# A nanobody against the PTS system fructose IIA component

A tyrosine presents its broad ring from a helix of the target, the PTS system fructose IIA component of Ligilactobacillus. Nonpolar side chains and glutamates make up much of the site around it. All structures here are computed, and each change in binding is a model's estimate for that variant's interface, not a measurement.

Target sequence: MLRLIVSSHGKLAEELVESSYMIFGRQDGVFALEFDLDEDLNDIKEKYRTVLAGVPENDQVIFLCDLFGGSPFNGAKAFIDENSKRYGLIGGVNLAMLIEAYVLRQSGKPLAEVVSMLEETGRYGIRRYEAGDDIDDGC

Starting nanobody: QVQLVESGGGLVQPGRSLRLSCAASGYTFSALYRAWYRQAPGKQRELVASINVVGFPKYADSVKGRFTISRDNGKNTVYLQMNSLKPEDTAVYYCNVNYGQYWGQGTQVTVSS

In silico complex, binder last:
Amino acid sequence: MLRLIVSSHGKLAEELVESSYMIFGRQDGVFALEFDLDEDLNDIKEKYRTVLAGVPENDQVIFLCDLFGGSPFNGAKAFIDENSKRYGLIGGVNLAMLIEAYVLRQSGKPLAEVVSMLEETGRYGIRRYEAGDDIDDGC
Amino acid sequence: QVQLVESGGGLVQPGRSLRLSCAASGYTFSALYRAWYRQAPGKQRELVASINVVGFPKYADSVKGRFTISRDNGKNTVYLQMNSLKPEDTAVYYCNVNYGQYWGQGTQVTVSS
Repeated sequence: MLRLIVSSHGKLAEELVESSYMIFGRQDGVFALEFDLDEDLNDIKEKYRTVLAGVPENDQVIFLCDLFGGSPFNGAKAFIDENSKRYGLIGGVNLAMLIEAYVLRQSGKPLAEVVSMLEETGRYGIRRYEAGDDIDDGC
Repeated sequence: QVQLVESGGGLVQPGRSLRLSCAASGYTFSALYRAWYRQAPGKQRELVASINVVGFPKYADSVKGRFTISRDNGKNTVYLQMNSLKPEDTAVYYCNVNYGQYWGQGTQVTVSS
């Protein structure tokens, strides 16, 4: 099972996951982790270790972090550096990326391909409206 | 239970256009990933075009610049505009939802002189 750890400064991760459930429905293997004002890099790493202790060794994990290069991101980077075949990492998570992950993790695609496609989706979903544009569709 | 109904196939001369439609029913939320696949006789089914939750389209190299995928979530329908059709585009075209989760019965497209 491909599992998702959403991690953020403050409550953003929790609220992103809750909003995604409103659109897609409740999902198993999704964890929201908060990085608090009084914490440091070791604190978030320990939160990751605690979650991962309950994850089967054969399950892959993608970390979806709020800011590229922030403490949640840097805490997760150590796991990718130790095992890039098991772990993926993206900074700059948004709602579209999370929803697409729910669909993509059912596809049987390799982890690296899933990570690449999630990045593409997250970027594509950030588009400026220009006067006269056609509005395609939406949820 | 989700049902997918393709329409718009037919017999056309090379260089002409067709527009395929795929209506989905029985789905409580908008389909988040929609795709068209095709299968020619004696060949494996291949991806033609897809569109994801944010409208990001992807195309097979053989159809880029000629085919356009689009959708109307209000009608729960995905479209494939096929321009400049070639004999090698002859196939049964299948609608797909969520990376193979649901398939339509297919619609025949035949391009012949």

Numbering runs sequentially along each chain, without an antibody scheme. Substitutions are always in the nanobody, and each variant is compared with its parent, the best design so far.

## CDR2 and the neighboring loops

What happens with Val53 to Phe, at a CDR2 position that rests against target Glu100?

Prediction: Computed binding goes up, and the variant becomes the parent. The ring reaches target Ala96, Ile99 and Cys139, probably covering nonpolar surface that valine misses in this parent.

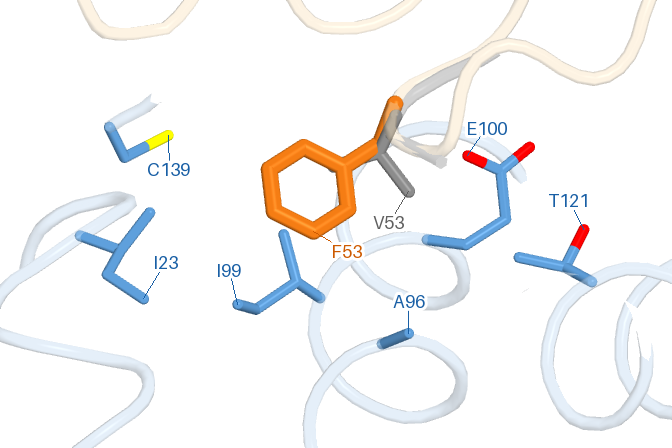
Val53 to Phe near target Ala96, Ile99, Glu100 and Cys139, with the old side chain gray, the new one orange and target residues blue. In every panel, a dashed line is a polar contact in that particular model; the text counts only contacts that most of the models share.

What does Ser30 to Thr do in CDR1, where the serine has no lasting contact with the target?

Prediction: Predicted binding is unchanged, so the parent stays. Threonine also lacks a steady partner, which likely leaves its extra methyl group with little to do. A new backbone hydrogen bond from binder Gly55 to target Tyr124 brings no net benefit.

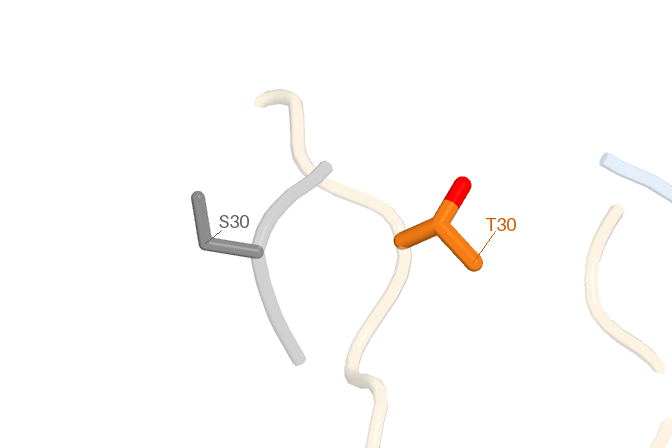
Ser30 to Thr, with the old binder overlaid on the new pose and no target residue close enough to draw.

How does Phe56 to Leu fare, given that this CDR2 ring lies against target Glu120 and Tyr124?

Prediction: The variant outperforms its parent in silico and replaces it. Leucine keeps the same partners. Binder Asn52 gains contact with target Glu100, while binder Tyr99 loses its hydrogen bond to Glu100 and its contact with Met117. The contacts give no clear explanation, though leucine may fit more easily than a rigid ring.

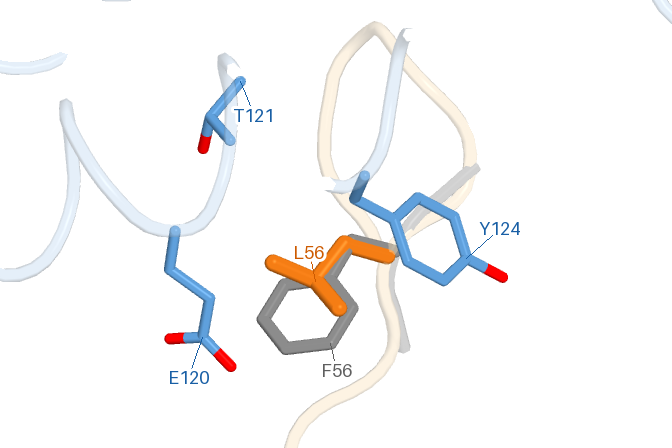
Phe56 to Leu beside target Glu120, Thr121 and Tyr124.

What follows from Phe53 to Arg, where the ring now touches target Ile99 and Cys139?

Prediction: Computed binding goes down sharply, and Phe53 stays. The model cannot place this variant with confidence, so its contacts are unknown. Pressing a charge onto nonpolar surface is plausibly costly, even with target Glu100 nearby.

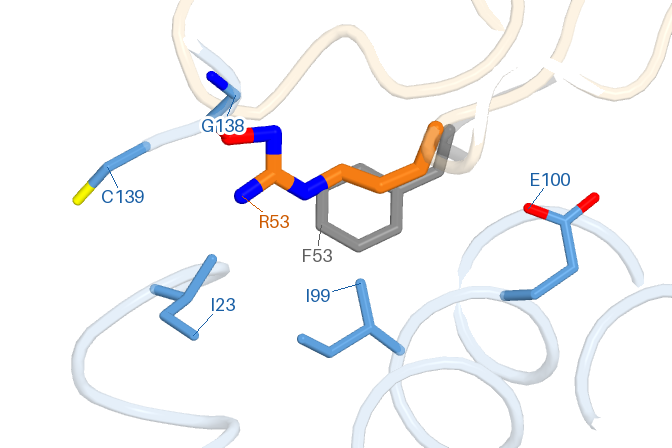
Phe53 to Arg near target Ile23, Ile99, Glu100 and Cys139.

What about Phe53 to Val, which restores the original residue in place of the ring on target Ile99 and Cys139?

Prediction: The two come out about level in silico, and the parent is kept. Valine holds Ile99 but loses Cys139, and binder Tyr33 picks up target Val103. The ring's earlier advantage apparently depends on context, since position 56 is now leucine.

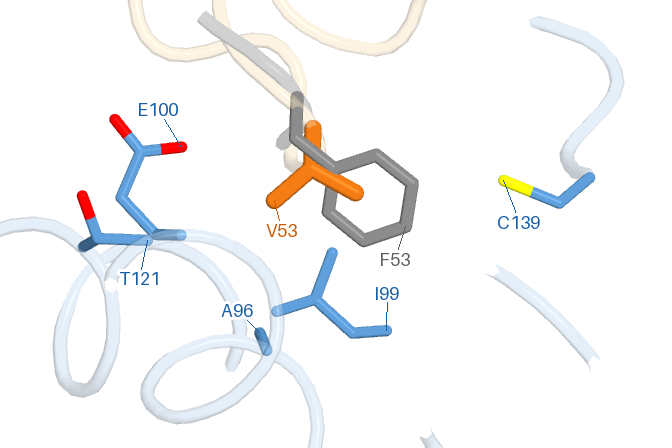
Phe53 to Val near target Ala96, Ile99, Glu100 and Cys139.

How does Leu56 to Gln alter things, bringing an amide to the spot against target Glu120 and Tyr124?

Prediction: Predicted binding is reduced, and leucine remains. Glutamine keeps Tyr124 and forms a hydrogen bond to target Thr121, but leaves Glu120, while binder Val54 loses Thr121. The new bond probably fails to repay the cost of drawing an amide out of water.

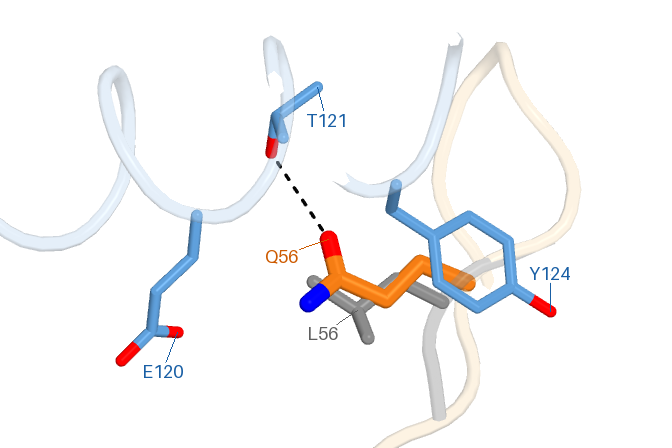
Leu56 to Gln beside target Glu120, Thr121 and Tyr124.

And Leu56 to Met, which offers target Glu120 and Tyr124 an unbranched side chain?

Prediction: Computed binding holds steady, leaving the parent in place. Methionine touches both residues and adds target Thr121. Being nonpolar, flexible and similar in size, it seems to do the same job as leucine.

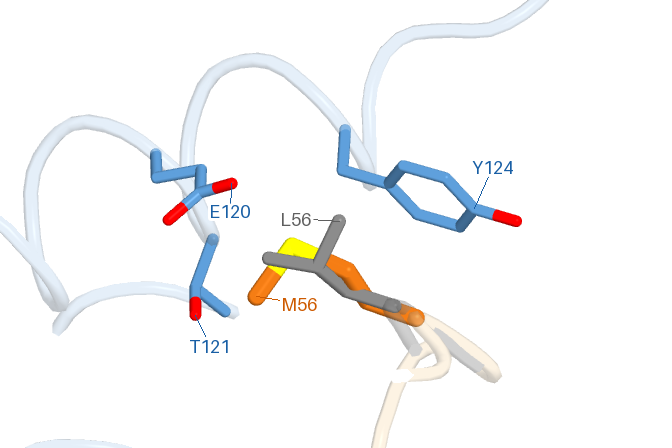
Leu56 to Met beside target Glu120, Thr121 and Tyr124.

## Across the three loops

What comes of Tyr99 to Gln in CDR3, where the ring spans target Val103, Leu104, Ser107 and Lys109?

Prediction: There is no real change in predicted binding, and Tyr99 is retained. Glutamine only grazes target Val103, Gln106 and Ser107, but the nanobody shifts. Binder Phe29 meets target Phe24 and Ile99, and binder Tyr33 forms a hydrogen bond to target Glu100, which may offset the lost ring.

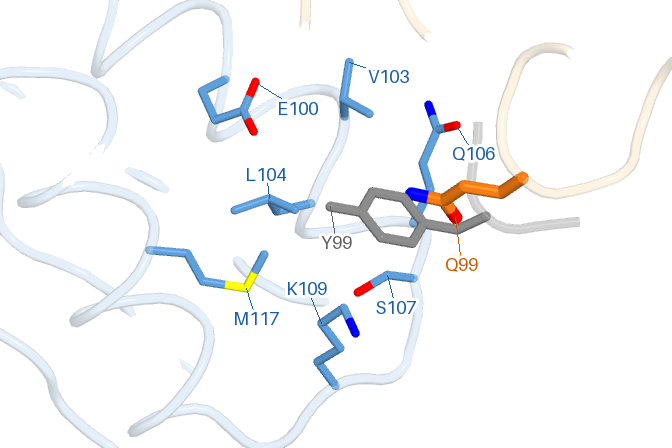
Tyr99 to Gln near target Val103, Leu104, Gln106, Ser107 and Lys109.

Back in CDR2, what does Leu56 to Trp do at the contact with target Glu120 and Tyr124?

Prediction: This variant underperforms in silico and is set aside. Tryptophan has the same partners, and binder Tyr99 even regains its hydrogen bond to target Glu100. The contacts do not account for the loss, but as with phenylalanine, a large ring may sit awkwardly here.

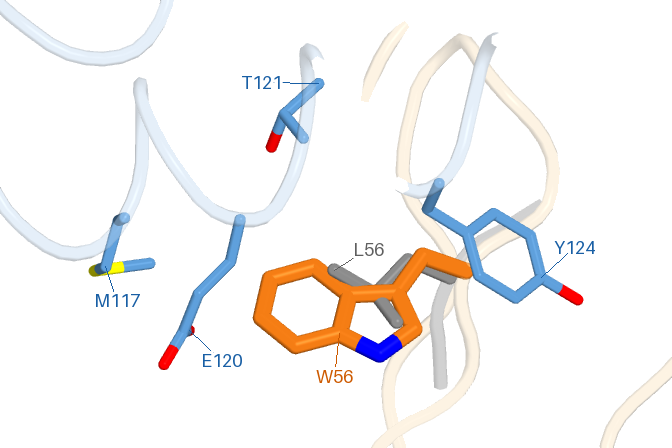
Leu56 to Trp near target Met117, Glu120, Thr121 and Tyr124.

How do Ser30 to Gly and Ala31 to Leu in CDR1 combine with Gln101 to Glu in CDR3? The serine brushes target Phe24, and the others have no steady contact.

Prediction: Together they leave computed binding where it was, and none is carried forward. Gly30 still brushes Phe24, Leu31 finds no partner, and Glu101 just reaches target Gln106. These positions are probably peripheral, although their separate effects are unknown.

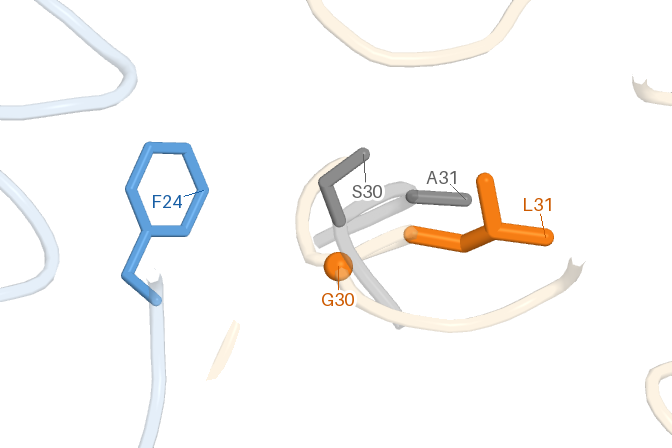
Ser30 to Gly and Ala31 to Leu, shown with target Phe24.

What is the effect of Leu32 to Arg, at a CDR1 position lying on target Phe24 and Val103?

Prediction: Predicted binding is essentially unchanged, so the parent stands. Arginine leaves those residues, hydrogen bonds to the backbone of target Asp137 and Gly138, and rests against Gly138. This looks like an even trade of nonpolar contact for polar contact.

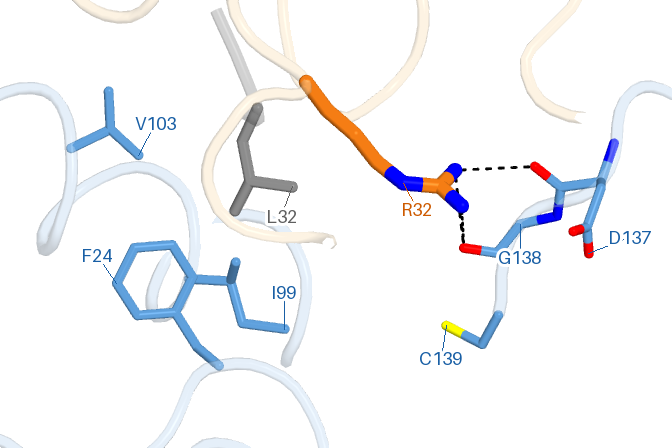
Leu32 to Arg near target Phe24, Val103, Asp137 and Gly138.

What does Tyr99 to Arg do on the surface formed by target Val103, Leu104, Ser107 and Lys109?

Prediction: Computed binding goes down, and the tyrosine stays. Arginine retains only Val103, though binder Asn52 gains a hydrogen bond to target Glu100. Unlike glutamine, it loses the ring's coverage without new CDR1 contacts to compensate, and its charge may be unwelcome near target Lys109.

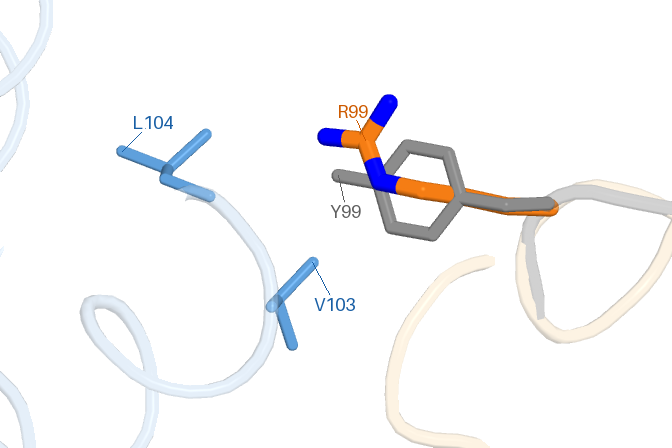
Tyr99 to Arg near target Val103 and Leu104, with the old binder overlaid on the new pose.

How does Lys58 to Asn play out in CDR2, where the lysine forms a salt bridge with target Glu120?

Prediction: The variant falls below its parent in silico and is dropped. Asparagine makes no lasting contact with the target. It is shorter and uncharged, so the missing salt bridge is the likely cause.

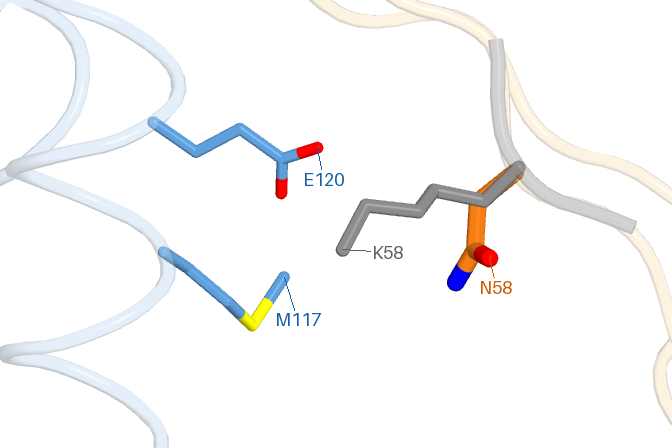
Lys58 to Asn near target Met117 and Glu120.

## CDR1 and CDR2

What happens when the contact with target Phe24 and Val103 is changed by Leu32 to Phe?

Prediction: Predicted binding is improved, making this the new parent. Phenylalanine keeps both partners and extends to target Ile23 and Ile99. Its wider face probably shields more of this hydrophobic patch from water.

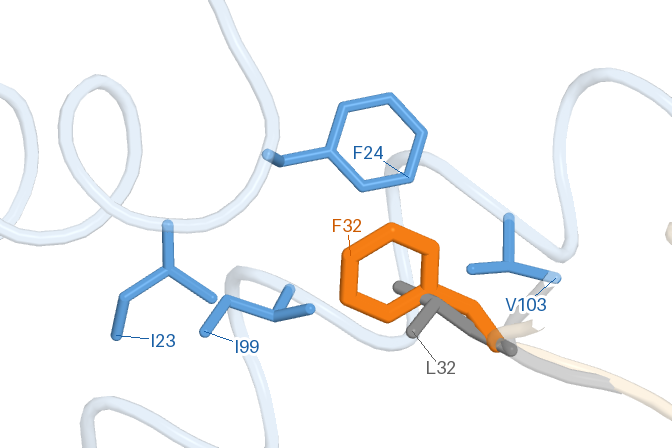
Leu32 to Phe among target Ile23, Phe24, Ile99 and Val103.

What about Leu56 to Val, a shorter side chain against target Glu120 and Tyr124?

Prediction: Computed binding goes down, so Leu56 is kept. The partners are the same, leaving the cause uncertain. Valine branches right beside the backbone and may lack the reach to nestle as leucine and methionine do.

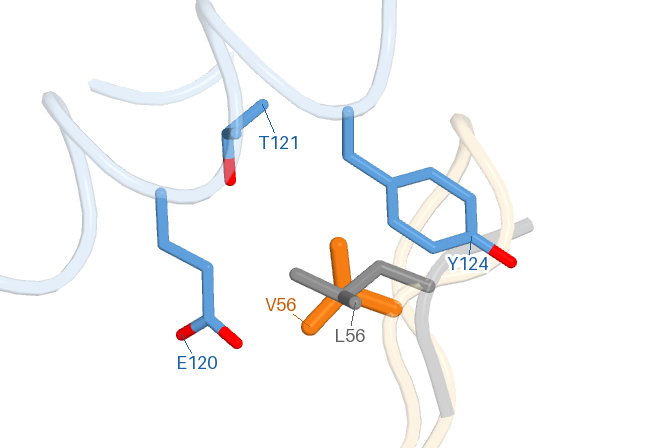
Leu56 to Val beside target Glu120, Thr121 and Tyr124.

What results from Phe29 to Asp and Ala31 to Leu in CDR1, together with Pro57 to Ile in CDR2? Only the proline touches the target, lightly, at Tyr124.

Prediction: The combination outperforms in silico and becomes the parent, although none of the new side chains holds a steady contact. Binder Phe53 gains target Thr121, binder Asn98 gains target Val103, and binder Tyr99 hydrogen bonds to target Glu100, which binder Asn52 releases. The loops may settle differently, but no single substitution can be credited.

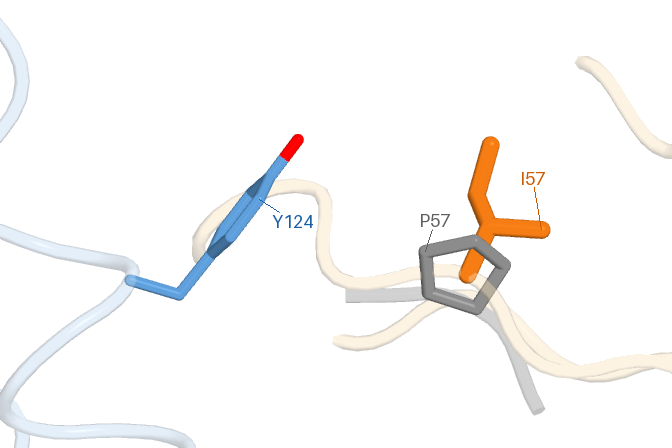
Pro57 to Ile, shown with target Tyr124.

In this parent, what does Lys58 to Asn do, with the lysine still paired to target Glu120?

Prediction: Predicted binding is again reduced, and lysine stays. Asparagine once more finds no partner. The same result in a different background strengthens the inference that the charge pair matters.

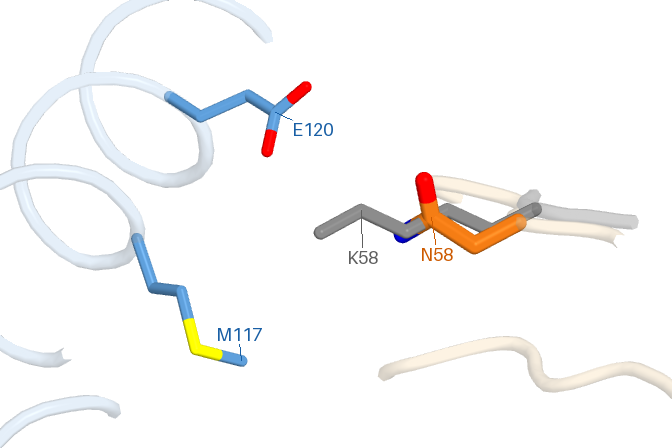
Lys58 to Asn near target Met117 and Glu120.

How does Phe53 to Gln fare, where the ring now contacts target Ala96, Ile99, Glu100, Thr121 and Cys139?

Prediction: It underperforms in silico, and the parent is retained. Glutamine hydrogen bonds to the backbone of Ala96 and still touches Ile99, but gives up the rest. Taken with the arginine and valine variants, this suggests that nonpolar character matters more here than size.

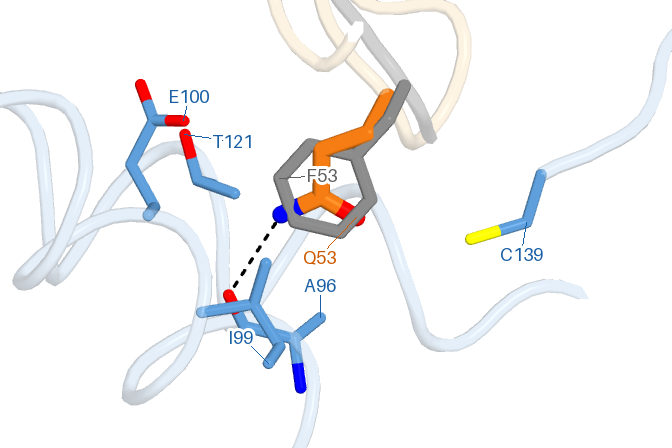
Phe53 to Gln near target Ala96, Ile99, Glu100, Thr121 and Cys139.

## The whole interface

The best design carries Phe29 to Asp, Ala31 to Leu, Leu32 to Phe, Val53 to Phe, Phe56 to Leu and Pro57 to Ile. Its predicted binding is much improved over the start, and its interface is modelled with confidence.

Final nanobody: QVQLVESGGGLVQPGRSLRLSCAASGYTDSLFYRAWYRQAPGKQRELVASINFVGLIKYADSVKGRFTISRDNGKNTVYLQMNSLKPEDTAVYYCNVNYGQYWGQGTQVTVSS

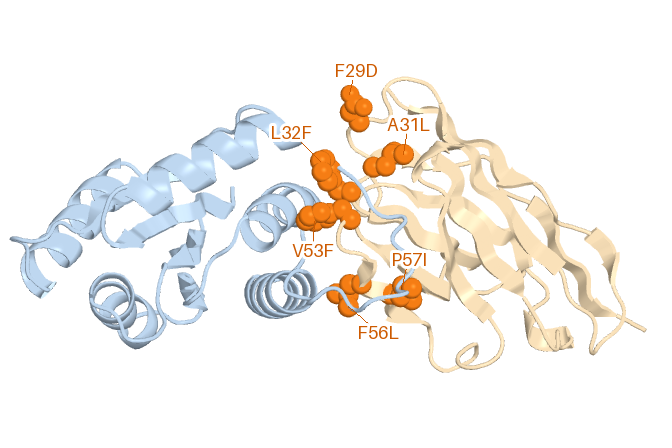
The final complex, with the target pale blue, the binder pale orange and side chains that differ from the start as orange spheres.

The predictions favor nonpolar cover for the patch around target Ile99. Phenylalanine at binder position 32 spans it from Ile23 and Phe24 to Val103. At position 53, phenylalanine reaches Ala96 and Cys139, and valine can match it in one background. Against target Tyr124, position 56 does best with a medium, flexible, nonpolar side chain, leucine or methionine, and Lys58 supplies a positive charge for target Glu120.

Binder Tyr99 covers target Val103 and Leu104 and hydrogen bonds to Glu100, though glutamine is tolerated with a shifted pose. Binder Asn52 and Val54, on target Thr121 and Tyr124, and framework Arg71 and Asn73, at the target's Asp136 and Asp137, also take part but are untested.

The predictions argue against arginine or glutamine at 53, aromatic rings, valine or glutamine at 56, asparagine at 58 and arginine at 99. At 53 and 56, they favor well-fitted nonpolar contact over a new hydrogen bond.